Designing a minibinder for a NifU domain-containing protein

How does a binder grip a surface where oily patches lie scattered among charges and exposed loop backbone? This site on the NifU domain-containing protein of Salacisavirus pssm2 poses that problem: covering the patches displaces water from nearby polar groups, which then need new partners.

Target sequence: MSDNQYEYLKRQHYLATHMELTEENVVRVLEELAPYVEADGGFLQFVEIEEETGYVKVRLGGACETCAMSAMTLKQGIEKKVMSEIPDCVGVVQVL

Starting minibinder, 77 residues: PLSNLSPEERFRFRRLIRFLMRRFLRRMMREAEEKGKEIDIEEFLRRMERHFEELGLSDMPEYIEEMREMKRFFFGN

Modelled complex:
């Protein structure tokens, strides 16, 4: 293996050691969380990735509006999970 | 100014820096592949340093730490 091929593989490995910030990967993580949100009477929806900042936009709704503290705690839990599995994710924000 | 950031804001800023650095690296690799050029990680890092200097971010502790970690990965320090 040439030195240039080795360096290329190292760079690819570096970029691939963490789940990349993509719609596919974000949706996969959100689907893991959906049962917990739905058990609370809500829904969780992917909206978009803000490409300039690395923020993920989601919509969280349903019965969660009746308990503002629960919605805030759930949003923080969603953010923590997404950022844990997708290190390139800078944060998660709820949109209306 | 950035020197007054709360701990939470510093955490987010460091993640933003990491995101921007990794995006810039991906862009440089894509360009090299499109042009059929050999990969030169030292040149990529120099271009990245120049880019962040132009953004006014080269003196930020968060940038310095992230760049140090990227160099450790590639050069084994």
């Amino acid at each position: 293996m040439s030195d240039n091929q080795y360096e290329y593989l190292k760079r690819q490995h570096y970029l691939a050691t963490h789940m990349e910030l993509t719609e596919e990967n974000v949706v996969r993580v959100l689907e893991e969380l959906a049962p917990y949100v739905e058990a609370d009477g809500g829904f969780l929806q992917f909206v978009e990735i803000e490409e300039e900042t690395g923020y993920v936009k989601v919509r969280l709704g349903g019965a969660c509006e009746t308990c503002a503290m629960s919605a805030m705690t759930l949003k923080q839990g969603i953010e923590k999970k997404v950022m844990s599995e997708i290190p390139d994710c800078v944060g998660v924000v709820q949109v209306l | 100014p950035l020197s007054n950031l709360s701990p939470e804001e510093r955490f987010r800023f460091r993640r933003l820096i990491r995101f921007l650095m990794r995006r810039f690296l991906r862009r440089m690799m894509r360009e090299a592949e499109e042009k059929g050029k050999e990969i030169d990680i030292e040149e990529f890092l120099r271009r990245m340093e120049r880019h962040f200097e132009e953004l006014g971010l080269s003196d930020m502790p968060e940038y310095i730490e992230e760049m140090r970690e990227m160099k450790r990965f590639f050069f084994g320090n």

All structures and outcomes here are computed rather than measured, with each swap judged from a prediction of the complex.

At the start, the binder's first helix runs across the target's loops and reaches its helices. The binder's third helix meets the target helix bearing Lys10, Arg11 and Tyr14. Each trial makes one or more swaps in the running best, initially the starting design, and is compared with it.

1. What happens with F11N+F19M+R26K, all in the first helix? Result: The variant ranks lower, and the starting design stays. Binder Phe11 rests on target Met83, Phe19 covers target Leu21, Thr53, Gly54 and Val90, and Arg26 forms salt bridges with target Glu20 and Asp88. The variant cannot be placed reliably, so its contacts are unknown. Losing the aromatic rings may be costly, but no swap is tested alone.

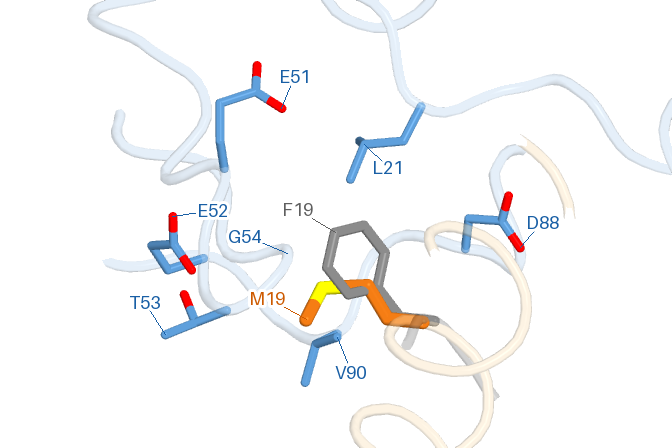
F19M laid onto the earlier pose near target Leu21, Thr53 and Val90, with the old side chain gray, the new one orange and target residues blue. Here and below, any dashes link polar atoms that lie close in one sampled model; the text follows the consensus of the predictions, so the two can differ.

2. How does F19Y fare, adding a hydroxyl to that ring? Result: It ranks higher and becomes the running best. Binder Tyr19 keeps the contacts with target Leu21, Thr53, Gly54 and Val90, and also touches target Glu51 and hydrogen-bonds to its backbone. Tyrosine probably suits this spot by covering the nonpolar patch while satisfying its polar rim. Elsewhere, binder Ile41 gains contact with target Glu7.

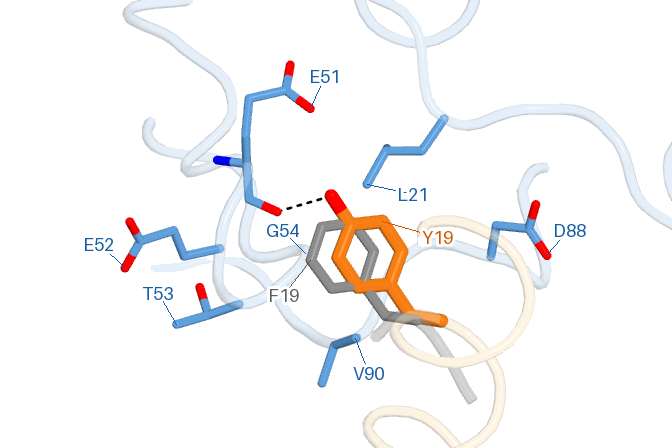
F19Y among target Leu21, Glu51, Thr53, Gly54 and Val90.

3. What does F73M do in the third helix? Result: The swap is predicted to be severely damaging and is dropped. Binder Phe73 lies against target Lys10, His13 and Tyr14, whereas methionine meets target Arg11. The binder shifts, and its Arg22 loses hydrogen bonds to the backbone of target Tyr14 and Leu15. A flexible, oily chain here may encourage a different seating on the target helix.

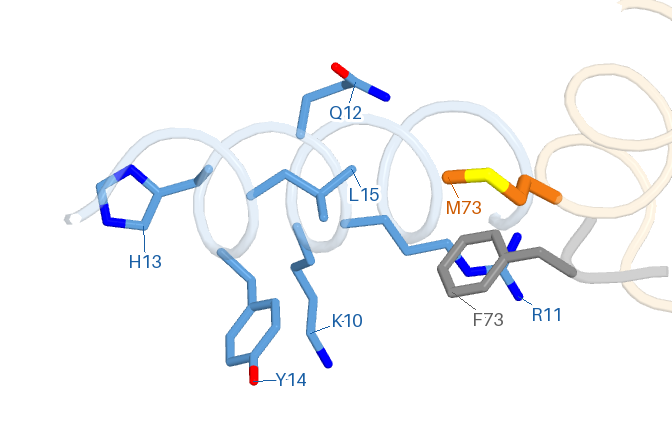
F73M beside target Lys10, Arg11, His13 and Tyr14.

4. Where does Y19H+R26S+F74Y rank? Result: Far lower, so the running best stands. Beforehand, binder Tyr19 covers the patch around target Val90, Arg26 pairs with target Glu20 and Asp88, and third-helix Phe74 touches target Lys10, Arg11 and Tyr14. No trustworthy arrangement emerges afterward. Histidine offers less nonpolar surface and serine cannot form salt bridges, but any of the swaps could be responsible.

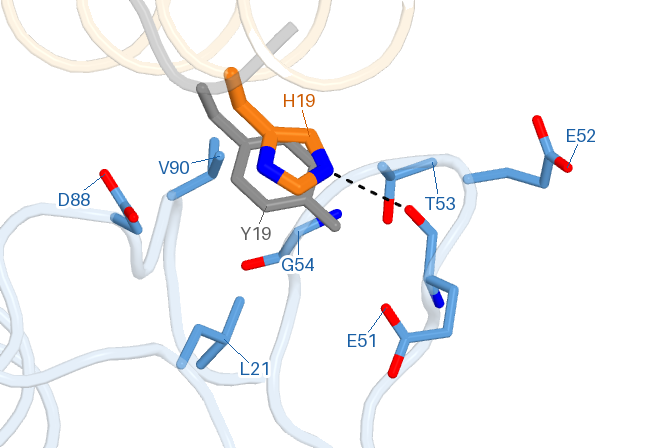
Y19H with target Leu21, Glu51, Thr53 and Val90.

5. What follows from L16Y+R18G+I39F, in the first helix and the loop after it? Result: The variant comes out ahead in the prediction, and all three swaps are carried forward. Binder Tyr16 covers target Thr53 and Val90, as leucine did. Gly18 gives up arginine's contact with target His18, while Phe39 settles against target Arg11, which isoleucine only grazed. Binder Arg15 and Arg26 gain hydrogen bonds to the target backbone as Arg22 loses its own. The larger rings may improve packing, though the credit cannot be divided.

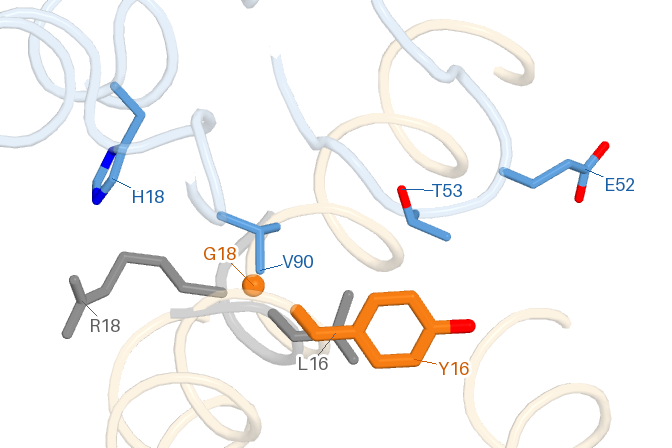
L16Y and R18G near target His18, Thr53 and Val90.

6. What about S6T+F73E+F74L, which replaces neighboring rings in the third helix? Result: This is a better predicted binder and the new running best. Binder Glu73 keeps contact with target Tyr14 but leaves target His13 and His18. Leu74 lies against target Arg11 and now Tyr14, without the earlier backbone hydrogen bond to target Lys10. Binder loop position 6 has no lasting contact either way. Binder Met29 gains target Arg11, but the contacts do not clearly explain the improvement.

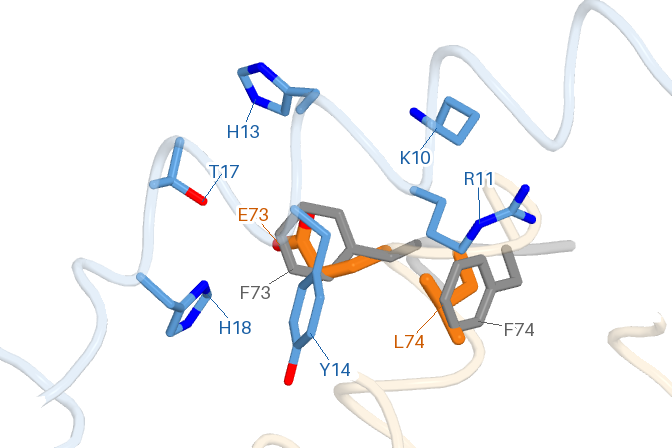
F73E and F74L beside target Lys10, Arg11, His13, Tyr14 and His18.

7. How does R47E+K71R+E73M compare? Result: It falls far behind in the prediction and is discarded. Binder positions 47 and 71, in the second and third helices, have no stable target partner before or after. Met73 touches target Tyr8 where glutamate touched Tyr14, and binder Arg22 loses its hydrogen bond to target Tyr14. Given trial 3, methionine is the likeliest cause, although the charge reversal at 47 could contribute.

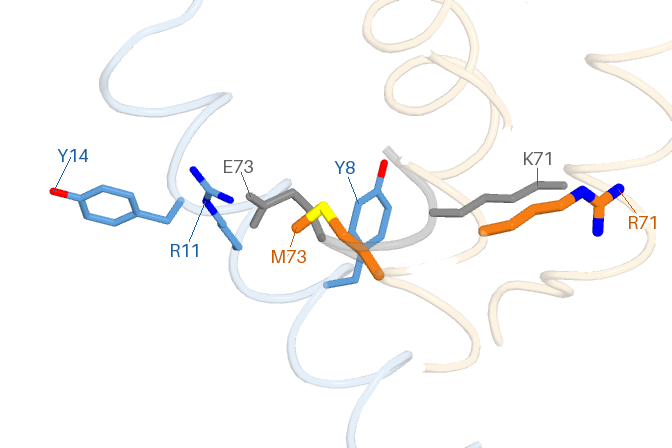
E73M and K71R with target Tyr8, Arg11 and Tyr14.

8. And L2P+R23K+E73M? Result: It ranks far lower and is not kept. Binder loop position 2 remains unengaged. In the first helix, Lys23 only brushes target Glu51, whose backbone arginine had hydrogen-bonded. Met73 loses target Tyr14 without finding another steady partner. Suspicion again falls on methionine, now shared by several poor variants.

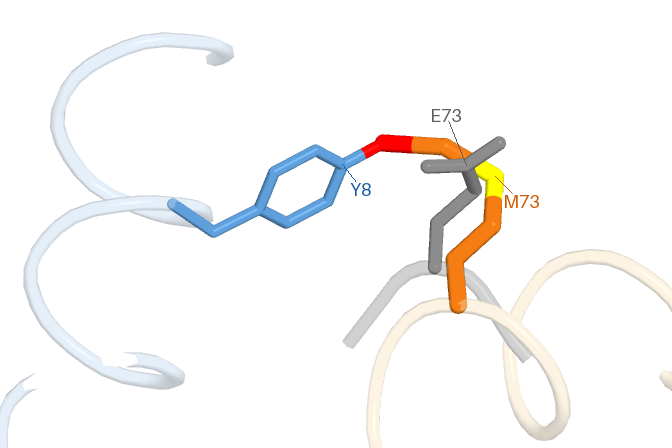
E73M near target Tyr8, with the old binder laid onto the new pose.

9. What comes of F11Y+R22Y+R30E along the first helix? Result: A much poorer predicted binder, which is set aside. In the running best, Phe11 touches target Met83 and Arg30 skims target Glu20, while Arg22 hydrogen-bonds to target Tyr14 and forms a salt bridge with target Asp88. The variant's placement is too uncertain to read. Removing positive charge and adding an acid beside these acidic loops is a plausible cause.

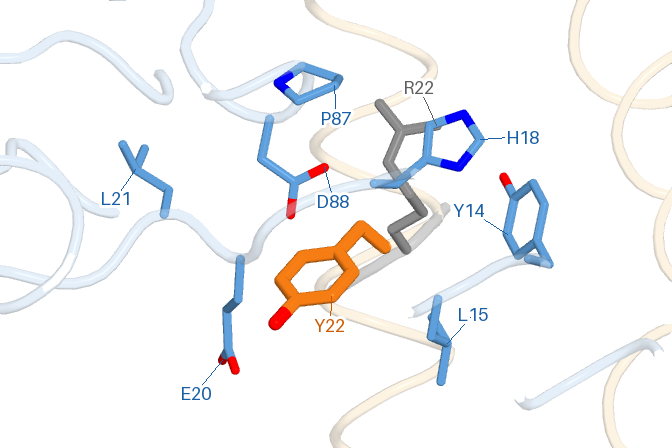
R22Y laid onto the earlier pose, near target Tyr14, His18 and Asp88.

10. What is the effect of L25F, a larger hydrophobic residue in the first helix? Result: It is predicted to be strongly damaging, so leucine stays. Binder Leu25 nestles against target Arg11, Tyr14 and Leu15, whereas phenylalanine meets target Leu9 and Gln12. Binder Met29 also loses target Arg11 and Leu15. The ring apparently does not fit leucine's niche and disturbs the packing around it.

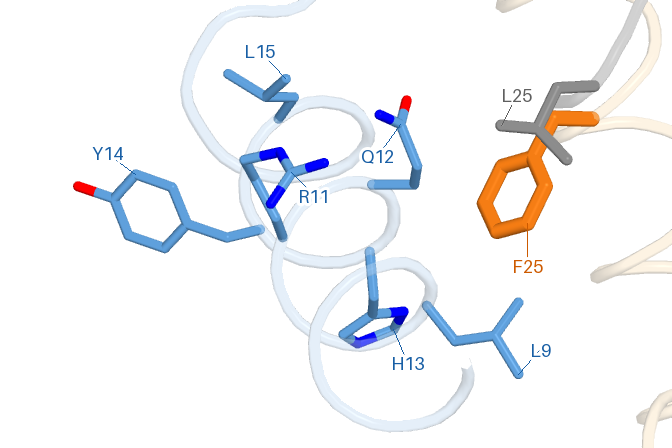
L25F among target Leu9, Arg11, Gln12, Tyr14 and Leu15.

11. How does R23K do alone? Result: It is predicted to be tolerated, ranking about the same, and the running best keeps arginine. Binder Lys23 also hydrogen-bonds to the backbone of target Glu51, so either long, positive donor seems to serve. This strengthens the case against Met73 in trial 8.

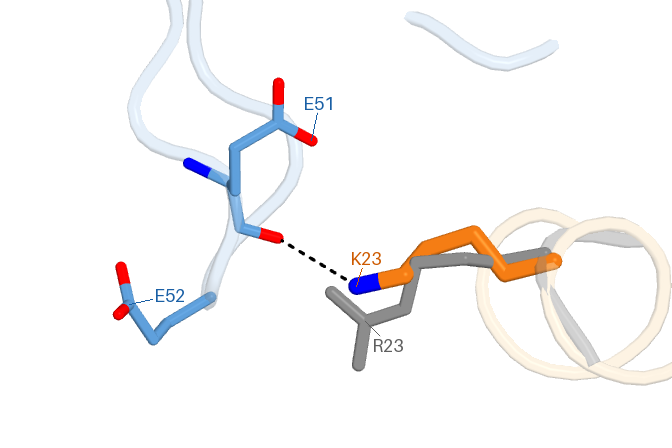
R23K beside target Glu51 and Glu52.

12. Where does L25M+E38L+I41Y land? Result: It comes out behind in the prediction and is dropped. Binder Met25 retains target Tyr14 and Leu15 but loses Arg11. In the binder's loop, position 38 trades a glancing contact with target Asn4 for one with Tyr8. Second-helix Tyr41 leans on target Arg11, where isoleucine had grazed target Glu7. Leucine's shape may again be preferable at 25, but the other swaps cloud that reading.

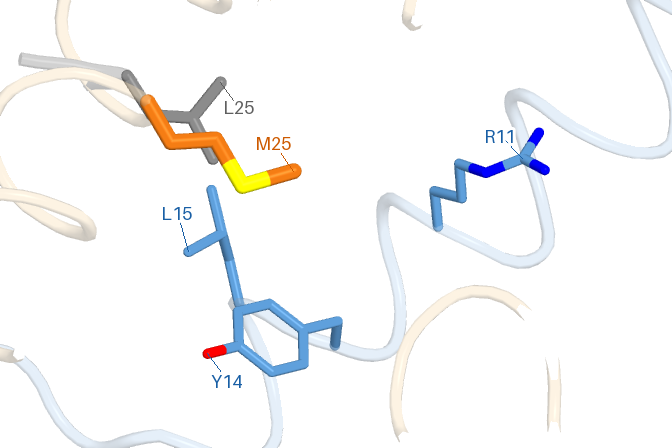
L25M with target Arg11, Tyr14 and Leu15.

13. What happens with L25V+R26Q+E73R? Result: The design ranks far lower and is rejected. With no dependable placement, only the old contacts offer clues. Valine has less reach than binder Leu25 toward target Arg11, Tyr14 and Leu15. Glutamine lacks the charge that pairs Arg26 with target Glu20 and Asp88, and Arg73 reverses the charge next to target Tyr14. Each could matter.

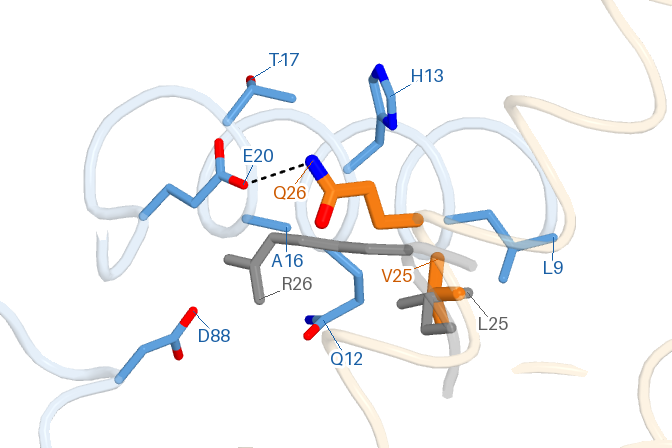
R26Q and L25V with target Leu9, Gln12, His13, Glu20 and Asp88.

14. What does R15G do, removing a side chain from the first helix? Result: It gives a far poorer predicted binder, and arginine is retained. Binder Arg15 hydrogen-bonds to the backbone of target Met83, Ile86, Pro87 and Cys89. Glycine merely grazes target Val90, and binder Phe11 loses target Met83. Arginine probably anchors the binder to exposed carbonyls where a target helix ends. Glycine may also loosen the binder's helix.

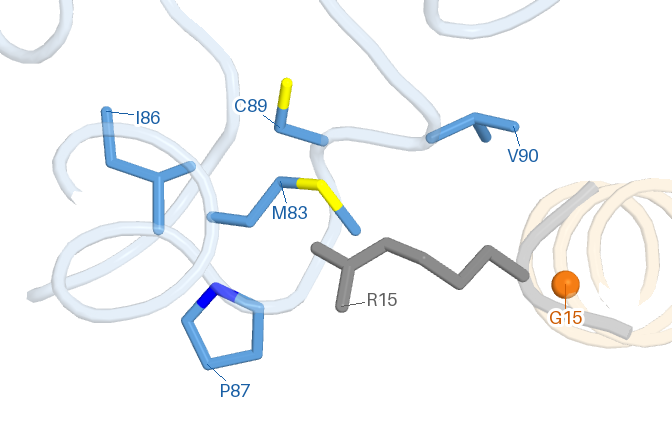
R15G beside target Met83, Ile86, Pro87, Cys89 and Val90.

15. How does the charge reversal K37E fare? Result: The ranking is essentially unchanged, and the swap is not adopted. Neither lysine nor glutamate at this binder loop position makes a persistent target contact, which probably explains the indifference.

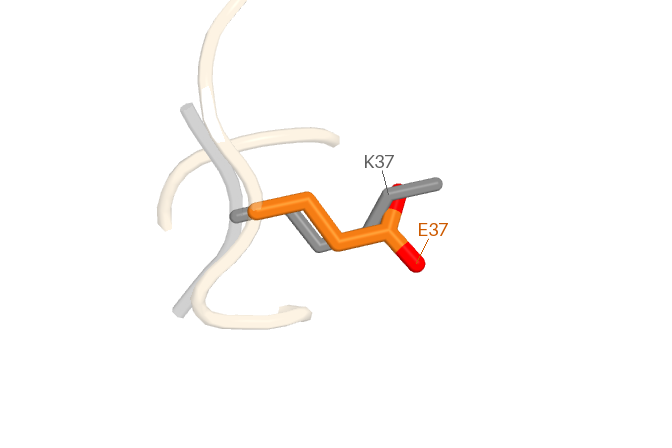
K37E, with no target residue close enough to be drawn.

16. What about Y16F+F44Y+S58T? Result: It comes out roughly level, leaving the running best in place. Binder Phe16 covers target Thr53 and Val90 just as tyrosine did. Binder positions 44, in the second helix, and 58, in a loop, have no steady target partner in either form. The hydroxyl seems dispensable at 16, in contrast to its benefit at 19.

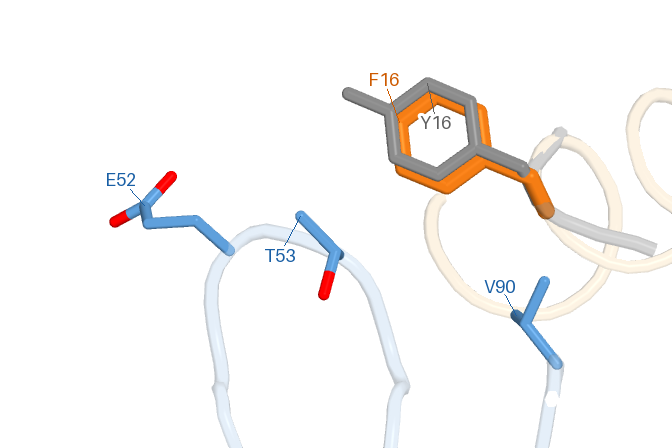
Y16F near target Glu52, Thr53 and Val90.

17. How does I41P+M48L+E73F compare, with the original ring back at 73? Result: It ranks lower and is not kept. In the second helix, Pro41 loses a faint contact with target Glu7, and position 48 stays unengaged. Binder Phe73 meets target Lys10, Arg11 and Tyr14, but Leu74 loses its hold on the latter pair. The ring may displace its neighbor, or proline may strain the second helix.

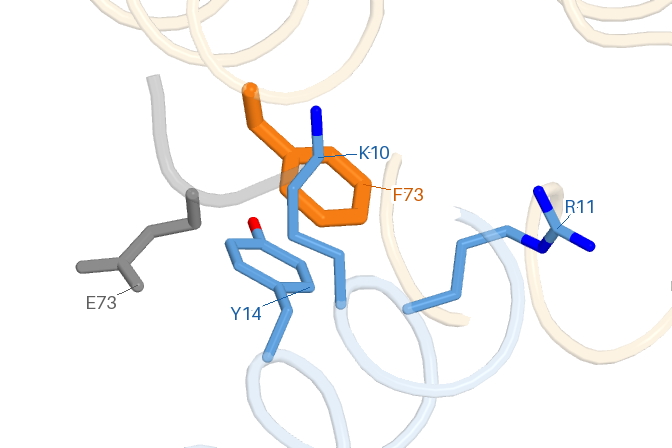
E73F beside target Lys10, Arg11 and Tyr14.

The overall best is the design from trial 6, carrying S6T+L16Y+R18G+F19Y+I39F+F73E+F74L. It ranks far higher than the start, and its interface is predicted with confidence.

Final sequence: PLSNLTPEERFRFRRYIGYLMRRFLRRMMREAEEKGKEFDIEEFLRRMERHFEELGLSDMPEYIEEMREMKRELFGN

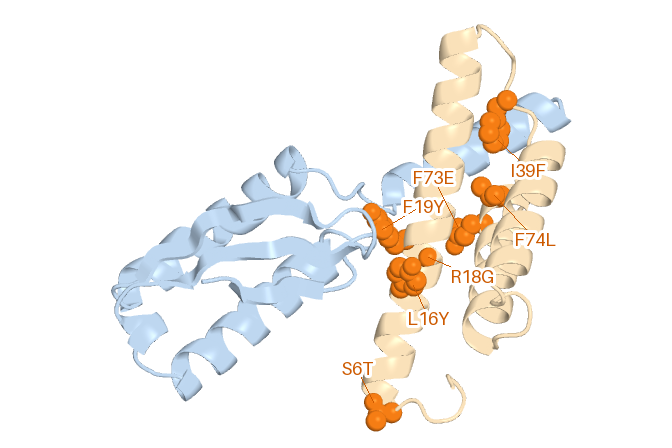
The final complex, with the target pale blue, the binder pale orange and side chains that differ from the start as orange spheres.

What, then, does this target want? The predictions favor a first helix that interleaves arginines with hydrophobic side chains. Binder Arg15 bonds to the target backbone around Pro87, and replacing it with glycine alone is very costly. Binder Arg12 pairs with target Glu79, Arg22 with target Asp88, and Arg26 with target Glu20 and Asp88, although none is tested singly. The patch around target Thr53 and Val90 favors tyrosine at binder position 19 and accepts tyrosine or phenylalanine at 16, while binder Phe11 covers target Met83. Arginine or lysine serves at 23.

Against target Arg11, Tyr14 and Leu15, the predictions favor leucine at binder position 25, accompanied by Met29, Phe39, Met70, Glu73 and Leu74, whose individual contributions are unresolved. They disfavor phenylalanine at 25, methionine at 73, and the combinations that remove Arg22 or Arg26. Along this target helix, shape appears to matter more than added hydrophobic bulk.